Ranking nanobody variants against RecO

The target is the bacterial DNA repair protein RecO: MRQSNHTVLILETKPFFEHDKRCILFSKEHGKITALAKHAARASKKKIWALEPLTTASVTLFKGKSFQIITNYSVVDHFQTIRTSFNHLQYALFFCHIIKQCITEGQDNKELFNVALKTLTLCNHLEPISTITSFFYTSFIQIEGIANHKKVMHEKQYLMEIGNYLGYHLKPPLQLDESCKTPVK

The starting nanobody, numbered sequentially along its chain, is: QLQLVESGGGLVQAGGSLRLSCTASGFAEVMGWFRQGPGKEREFVASIENFSGSTYYADSVKGRFTISRDNAKNTLYLQMNSLKSEDTAVYYCAAVQVRIGSDLPPESEYGYWGKGTRVTVSS

Modelled complex:
């Protein structure tokens, strides 16, 4: 097939040459996908800037000789509420970073994809950070087979195990103290 | 801490209808109804999965009960039609806030429970 449709989570976008974007996508069926969004290729009704991290989309990919090209896309969820909270935004981006370091091209990880969507949904409801991190870290550890510990651990302990698995040193995002906010602010 | 509050219980004649409601204070991936009749163990009635919209029913209520959810109001409903005396029970709203699996969760996975609302079906 020359073209195929995918539901993806956009993990990263970067400029590519003067006019294009290089996107790292997480596909439920195909794992990591690297694709180009070309300036001259018009997405449906949407501007190319709508291809940004923390977005789920339905994309149409054309397999070119050197690259896959995004020929069309439709945003499924932009997770707008996450973007209104500094702490939730920082953690959502951190989770996307962990996922990006874990996934590989051509290998599906349906369980991790589903956990990613559920984690971002919790973020988008502004659930307590501790609830979200507990779910994500324990789920990631279970899915990736790192260690079958059944006890609850502190965030630093989870990140040490995940970091050792990925080959990275992981630090939790900075949290701002929002507990002193008043209703009128 | 996810909280669930049921309402809509009452006394109804056999063959009648009632609609139960359950308001949740936050996000829940799965919400469902369980019931406990006099002298019986608590049993599953129906559930709905937030992401897929998939619904599940106990055989004893299929065709008579309909579960639904209003995501904007964070409210779960159970429409109960053609009520029988066997449906007399305390009905509990229950939730799984988040889980890895996508199949029907067992009762033991439901971590959040309401206090219940009583339904009495008179003959």
């Amino acid at each position: 097939m020359r073209q195929s449709n995918h539901t993806v989570l956009i993990l990263e976008t970067k400029p590519f040459f003067e006019h294009d974007k290089r996107c790292i996508l997480f596909s439920k069926e195909h794992g990591k996908i690297t694709a180009l969004a070309k300036h001259a290729a018009r997405a449906s009704k949407k501007k190319i800037w709508a291809l940004e991290p923390l977005t789920t989309a339905s994309v149409t990919l054309f397999k070119g000789k050197s690259f896959q090209i995004i020929t069309n896309y439709s945003v499924v969820d932009h997770f707008q509420t996450i973007r209104t909270s500094f702490n939730h935004l920082q953690y959502a981006l951190f989770f996307c970073h962990i996922i990006k370091q874990c996934i590989t091209e051509g290998q599906d990880n349906k369980e991790l994809f589903n956990v990613a969507l559920k984690t971002l949904t919790l973020c988008n409801h502004l659930e307590p950070i501790s609830t979200i991190t507990s779910f994500f870290y324990t789920s990631f550890i279970q899915i990736e087979g790192i260690a079958n510990h059944k006890k609850v651990m502190h965030e630093k302990q989870y990140l040490m195990e995940i970091g050792n698995y990925l080959g990275y040193h992981l630090k939790p995002p900075l949290q701002l103290d929002e507990s002193c906010k008043t209703p009128v602010k | 801490q996810l909280q669930l509050v049921e309402s809509g219980g009452g006394l109804v004649q056999a063959g009648g209808s009632l609609r139960l409601s359950c308001t949740a204070s936050g996000f829940a991936e799965v919400m469902g109804w369980f019931r406990q009749g006099p002298g019986k163990e608590r049993e599953f009635v129906a559930s709905i999965e937030n992401f897929s919209g998939s619904t599940y029913y106990a055989d004893s209520v299929k065709g008579r009960f309909t579960i639904s959810r209003d995501n904007a109001k964070n409210t779960l409903y159970l429409q109960m039609n053609s009520l029988k005396s066997e449906d007399t029970a305390v009905y509990y709203c229950a939730a799984v806030q988040v889980r890895i699996g996508s199949d029907l969760p067992p009762e033991s996975e439901y971590g959040y429970w309401g206090k219940g609302t009583r339904v009495t079906v008179s003959s």

All structures and binding outcomes here are computational estimates, and none has been measured.

The first candidate changes nanobody Gln97 to Val, and predicted affinity is far lower. Gln97 hydrogen bonds to target Glu127, which the short, nonpolar valine side chain cannot do. Losing that bond may be why the variant has no reliable pose, and the starting design remains the current lead.

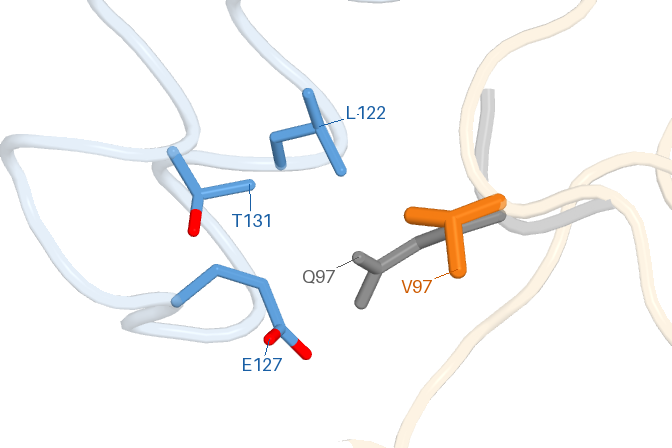
Gln97 to Val is overlaid on the earlier pose, with the old side chain gray, the new orange, and target Leu122, Glu127 and Thr131 blue. The close-ups each come from a single predicted structure, whose polar contacts are dashed; a bond that most other predictions lack is treated as absent in the text.

Changing Gly26 to Arg is predicted to be advantageous. Glycine only grazes Glu127 in a target loop, whereas arginine lies against it and forms a salt bridge. Pairing opposite charges probably supplies the gain, and this candidate becomes the current lead.

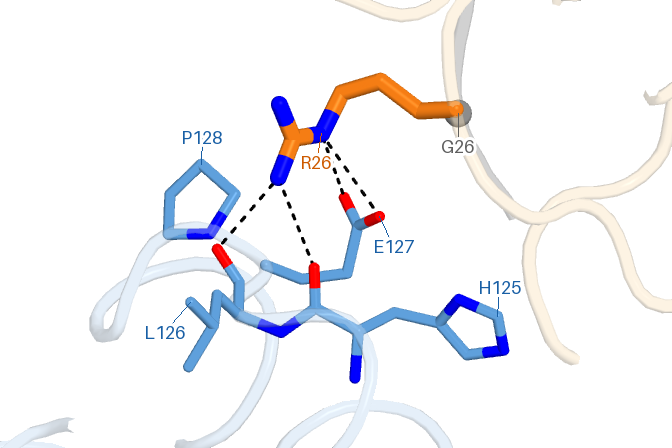
Gly26 to Arg is shown with target His125, Leu126, Glu127 and Pro128.

With Val98 to Met, the nanobody ranks worse. Both residues sit against target Lys118, Leu122 and Phe135, but nanobody Phe27 loses target Leu122, and Gln97 loses its hydrogen bond to target Glu127. The longer methionine may push its neighbours out of position.

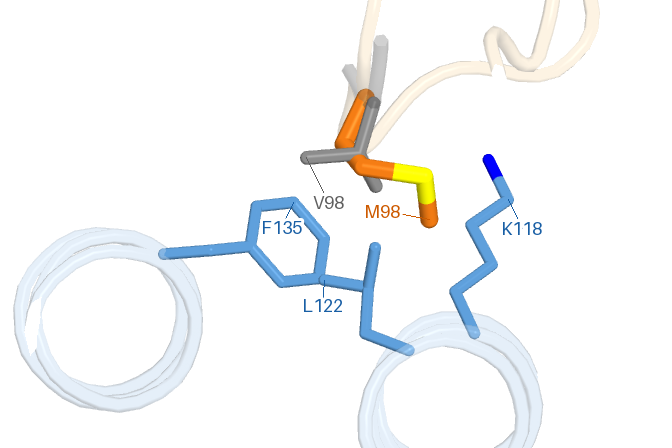
Val98 to Met is shown with target Lys118, Leu122 and Phe135.

Combining Phe51 to Glu with Arg99 to Tyr gives far lower predicted affinity. In the current lead, Phe51 rests on target Lys118 and Thr121, and Arg99 makes a backbone hydrogen bond with that lysine. The variant cannot be placed confidently, and either edit could be responsible.

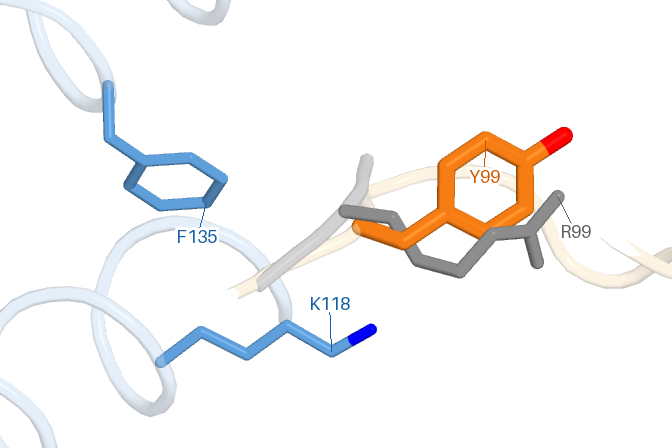
Arg99 to Tyr is shown with target Lys118 and Phe135.

A candidate carrying Arg26 to Gly and Gly53 to Arg is predicted to bind far worse. It gives up the salt bridge to target Glu127 and has no dependable pose. Arginine at position 53, previously without steady target contact, apparently cannot compensate.

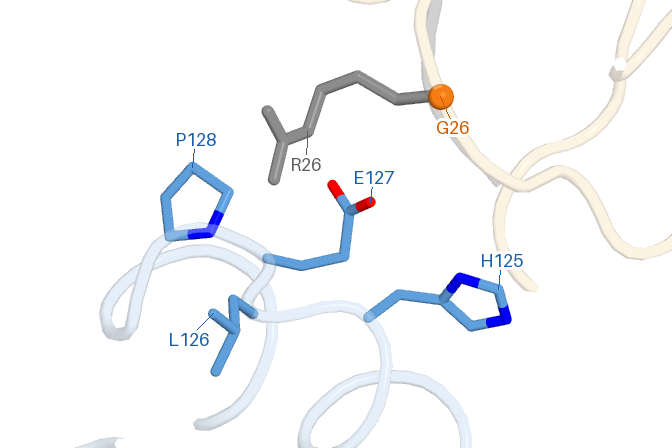
Arg26 to Gly is overlaid on the earlier pose beside target His125 through Pro128.

Arg99 to Phe alone is predicted to be severely damaging, leaving the binding geometry uncertain. Arginine's hydrogen bond to target Lys118 is a backbone contact, so it does not readily explain this sensitivity. Charge or loop shape may matter.

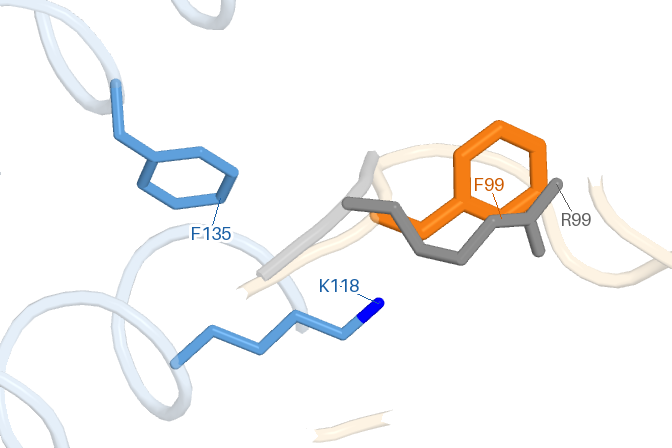
Arg99 to Phe appears beside target Lys118 and Phe135.

Pairing Phe27 to Tyr with Glu49 to Asn makes predicted affinity far higher. Tyr27 keeps the ring contacts with target Thr121, Leu122 and His125, while position 49 has no consistent target contact before or after. Nanobody Phe51 trades target Thr121 for Asn114 and Leu117, suggesting a better fit along the helix. This comparison cannot separate the edits, and both enter the current lead.

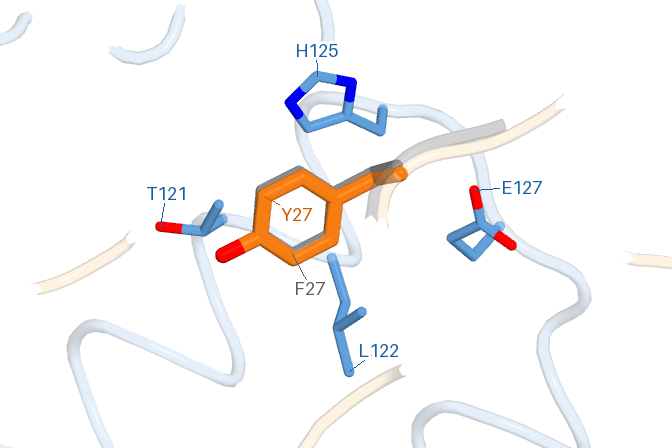
Phe27 to Tyr appears with target Thr121, Leu122, His125 and Glu127.

The Arg26 to Tyr candidate is expected to be a much weaker binder. Tyrosine still lies against target Glu127 but forms no salt bridge. Nanobody Tyr27 gains a backbone hydrogen bond to that glutamate, while Ile100 loses target Gln142. Bulk at position 26 seems a poor substitute for charge.

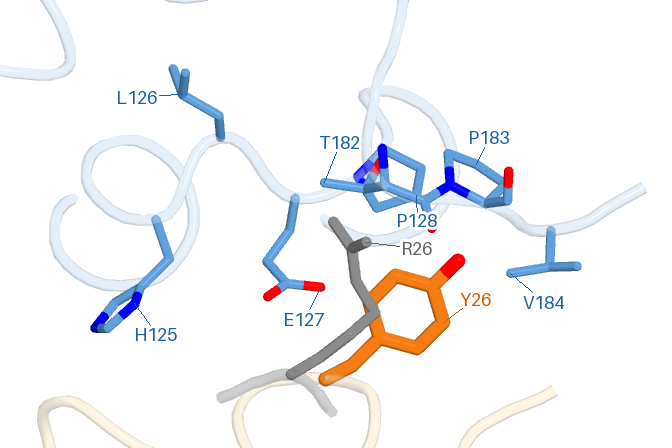
Arg26 to Tyr appears with target His125 through Pro128 and Thr182 through Val184.

Together, Arg99 to Tyr and Gly101 to Glu rank worse. Tyr99 retains the backbone hydrogen bond to target Lys118, and Glu101 makes another where glycine only brushes that lysine in the current lead. These contacts do not explain the decline.

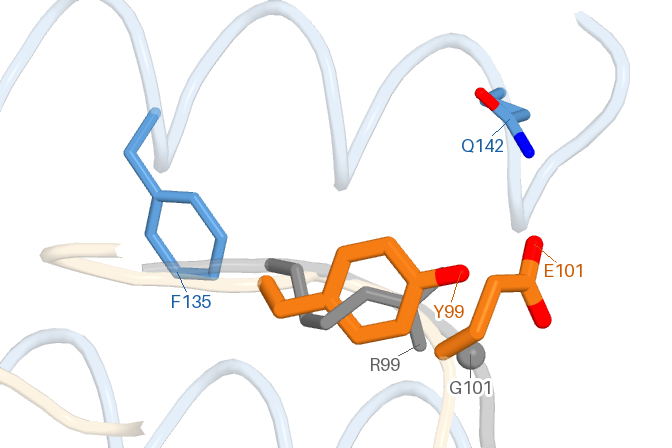
Arg99 to Tyr and Gly101 to Glu appear with target Phe135 and Gln142.

Changing Phe51 to Leu lowers predicted affinity sharply. Phenylalanine spans target Asn114, Leu117 and Lys118, whereas leucine reaches only the lysine, and nanobody Ile100 also loses target Gln142. Both side chains are hydrophobic, so the broad, flat ring probably covers this helical surface better.

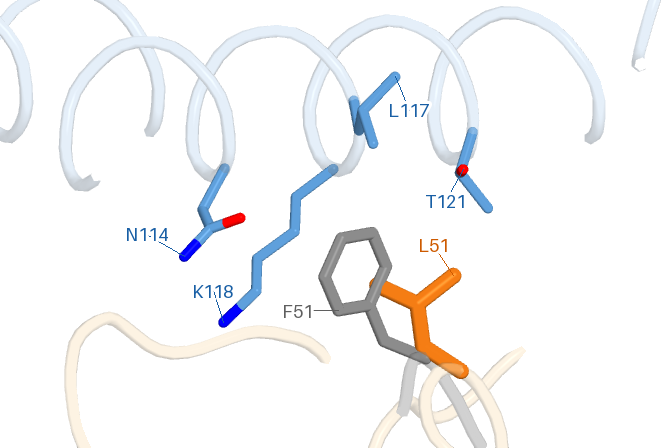
Phe51 to Leu is shown with target Asn114, Leu117, Lys118 and Thr121.

With Arg26 to Lys and Arg99 to Asn, the nanobody is predicted to bind far worse. No trustworthy pose shows whether the contacts with target Glu127 and Lys118 survive. Lysine keeps the charge without arginine's forked hydrogen-bonding tip, but the edit at 99 could explain the loss by itself.

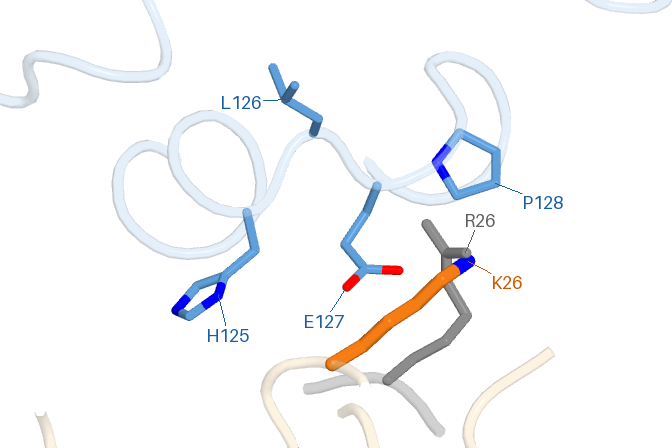
Arg26 to Lys is shown with target His125 through Pro128.

Reverting Tyr27 to Phe while keeping Asn49 ranks worse. Either ring contacts target Thr121, Leu122 and His125, but nanobody Phe51 now loses target Asn114. This isolates a contribution from the tyrosine hydroxyl, perhaps through how the nanobody sits on the helix.

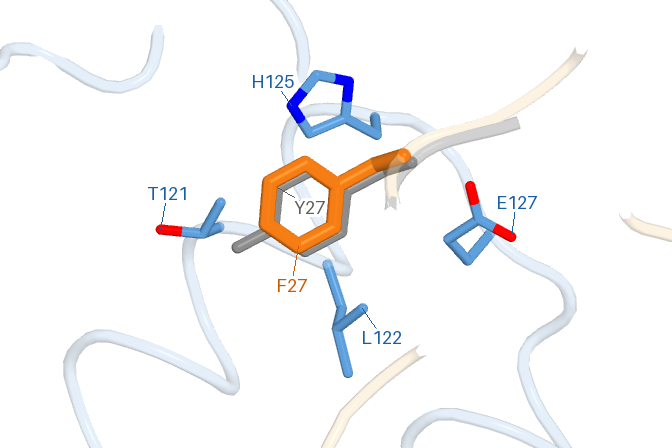
Tyr27 to Phe is shown with target Thr121, Leu122, His125 and Glu127.

Arg26 to Gly plus Gln97 to Val is predicted to be highly damaging. The side chains supplying the salt bridge and hydrogen bond to target Glu127 are both gone, and no convincing pose emerges. This fits the idea that the glutamate anchors the interface.

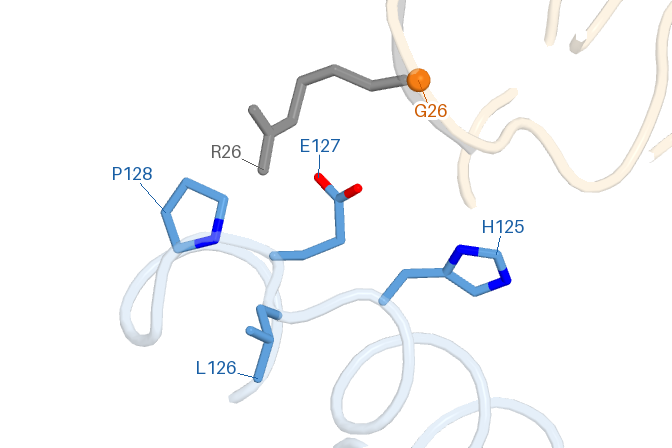
Arg26 to Gly is superimposed on the earlier pose near target His125 through Pro128.

Shortening Gln97 to Asn gives much lower predicted affinity. Asparagine keeps the amide but only skims target Glu127 and Thr131, losing the hydrogen bond. Being one methylene shorter, it probably lacks the necessary reach.

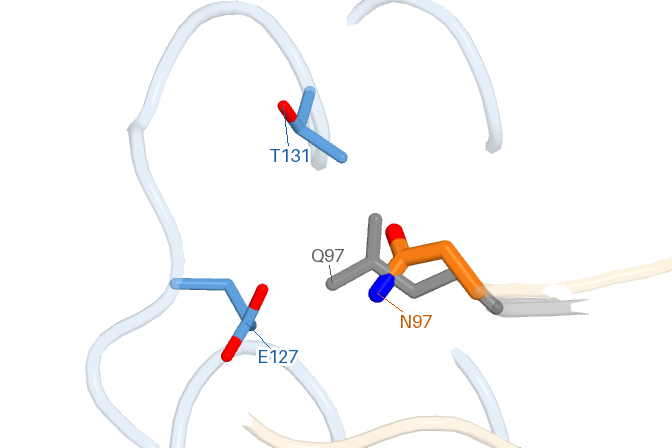
Gln97 to Asn appears beside target Glu127 and Thr131.

The candidate with Arg26 to Asn and Ile100 to Thr ranks far worse and cannot be positioned reliably. It removes the charge facing target Glu127 and puts a smaller, polar residue where isoleucine nestles against target Val115, Ser139, Gln142 and Ile143. Either change could be costly.

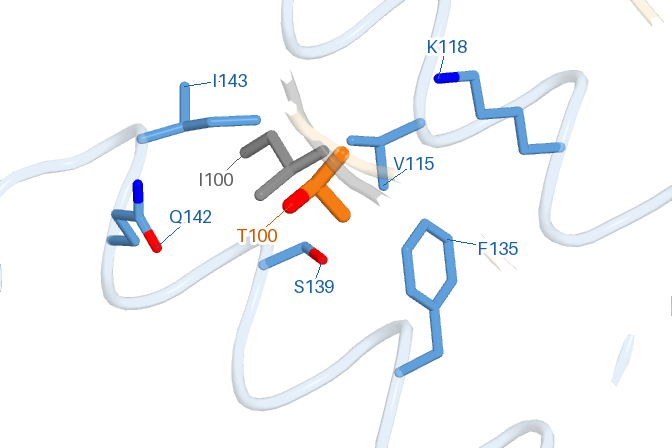
Ile100 to Thr is overlaid on the earlier pose with target Val115, Lys118, Phe135, Ser139, Gln142 and Ile143.

Combining Tyr27 to Phe with Arg99 to Glu is expected to give a far weaker binder. Both positions keep their contacts, Phe27 adds a backbone hydrogen bond to target Glu127, and Arg26 gains target Pro128, so contacts do not explain the result. The drop exceeds that for Tyr27 to Phe alone, suggesting an added cost from replacing Arg99.

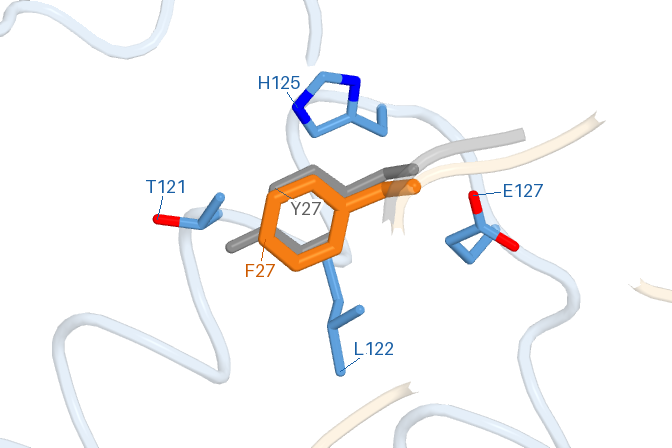
Tyr27 to Phe appears beside target Thr121, Leu122, His125 and Glu127.

Phe51 to Gly is predicted to bind worse. Without a side chain, the position loses its hold on target Asn114, Leu117 and Lys118, again suggesting that the ring is useful. The contacts leave unclear why glycine costs less than leucine.

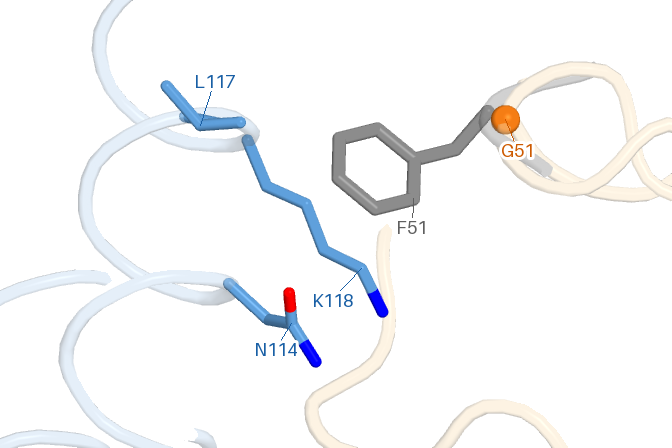
Phe51 to Gly is shown with target Asn114, Leu117 and Lys118.

With Arg26 to Phe and Gln97 to His, predicted affinity is far lower. Rings replace both flexible polar partners of target Glu127, and the pose is uncertain. They probably cannot reproduce the salt bridge and hydrogen bond, though their separate effects are unknown.

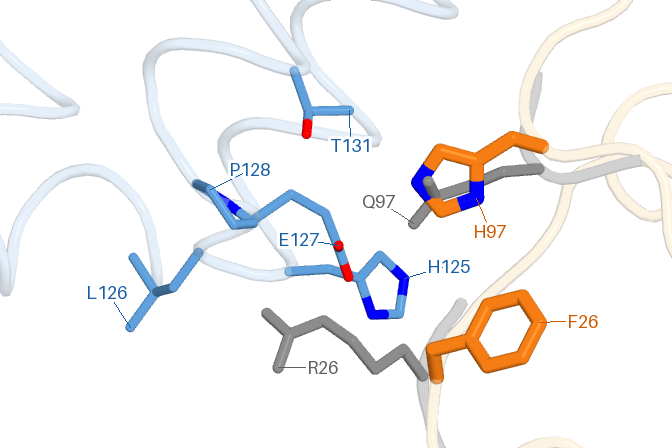
Gln97 to His and Arg26 to Phe are overlaid on the earlier pose with target His125 through Pro128 and Thr131.

The best design overall carries Gly26 to Arg, Phe27 to Tyr and Glu49 to Asn. It has a confidently modelled interface and is predicted to bind far better than the start. Its sequence is: QLQLVESGGGLVQAGGSLRLSCTASRYAEVMGWFRQGPGKEREFVASINNFSGSTYYADSVKGRFTISRDNAKNTLYLQMNSLKSEDTAVYYCAAVQVRIGSDLPPESEYGYWGKGTRVTVSS

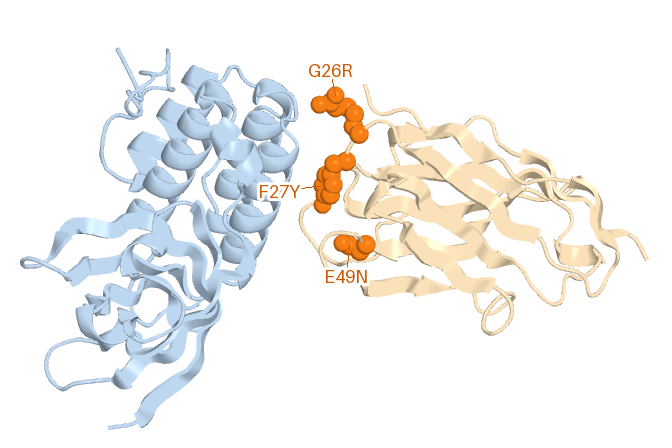
The final complex shows the target in pale blue and the nanobody in pale orange, with side chains differing from the start as orange spheres.

The predictions favor a binder that meets target Glu127 with a positive arginine at 26 and a glutamine at 97 long enough to hydrogen bond. Along the target helix from Asn114 to His125, they favor aromatic rings, with tyrosine at 27 and phenylalanine at 51, and a compact valine at 98. Arginine is preferred at 99, for reasons the contacts leave open. The best design also keeps a salt bridge from Glu29 to target Lys118, hydrophobic packing by Ile100, and Asn49, although none is edited alone. The predictions argue against stripping target Glu127 of its partners, shortening residue 97, lengthening residue 98, replacing Arg99 or removing the ring at 51.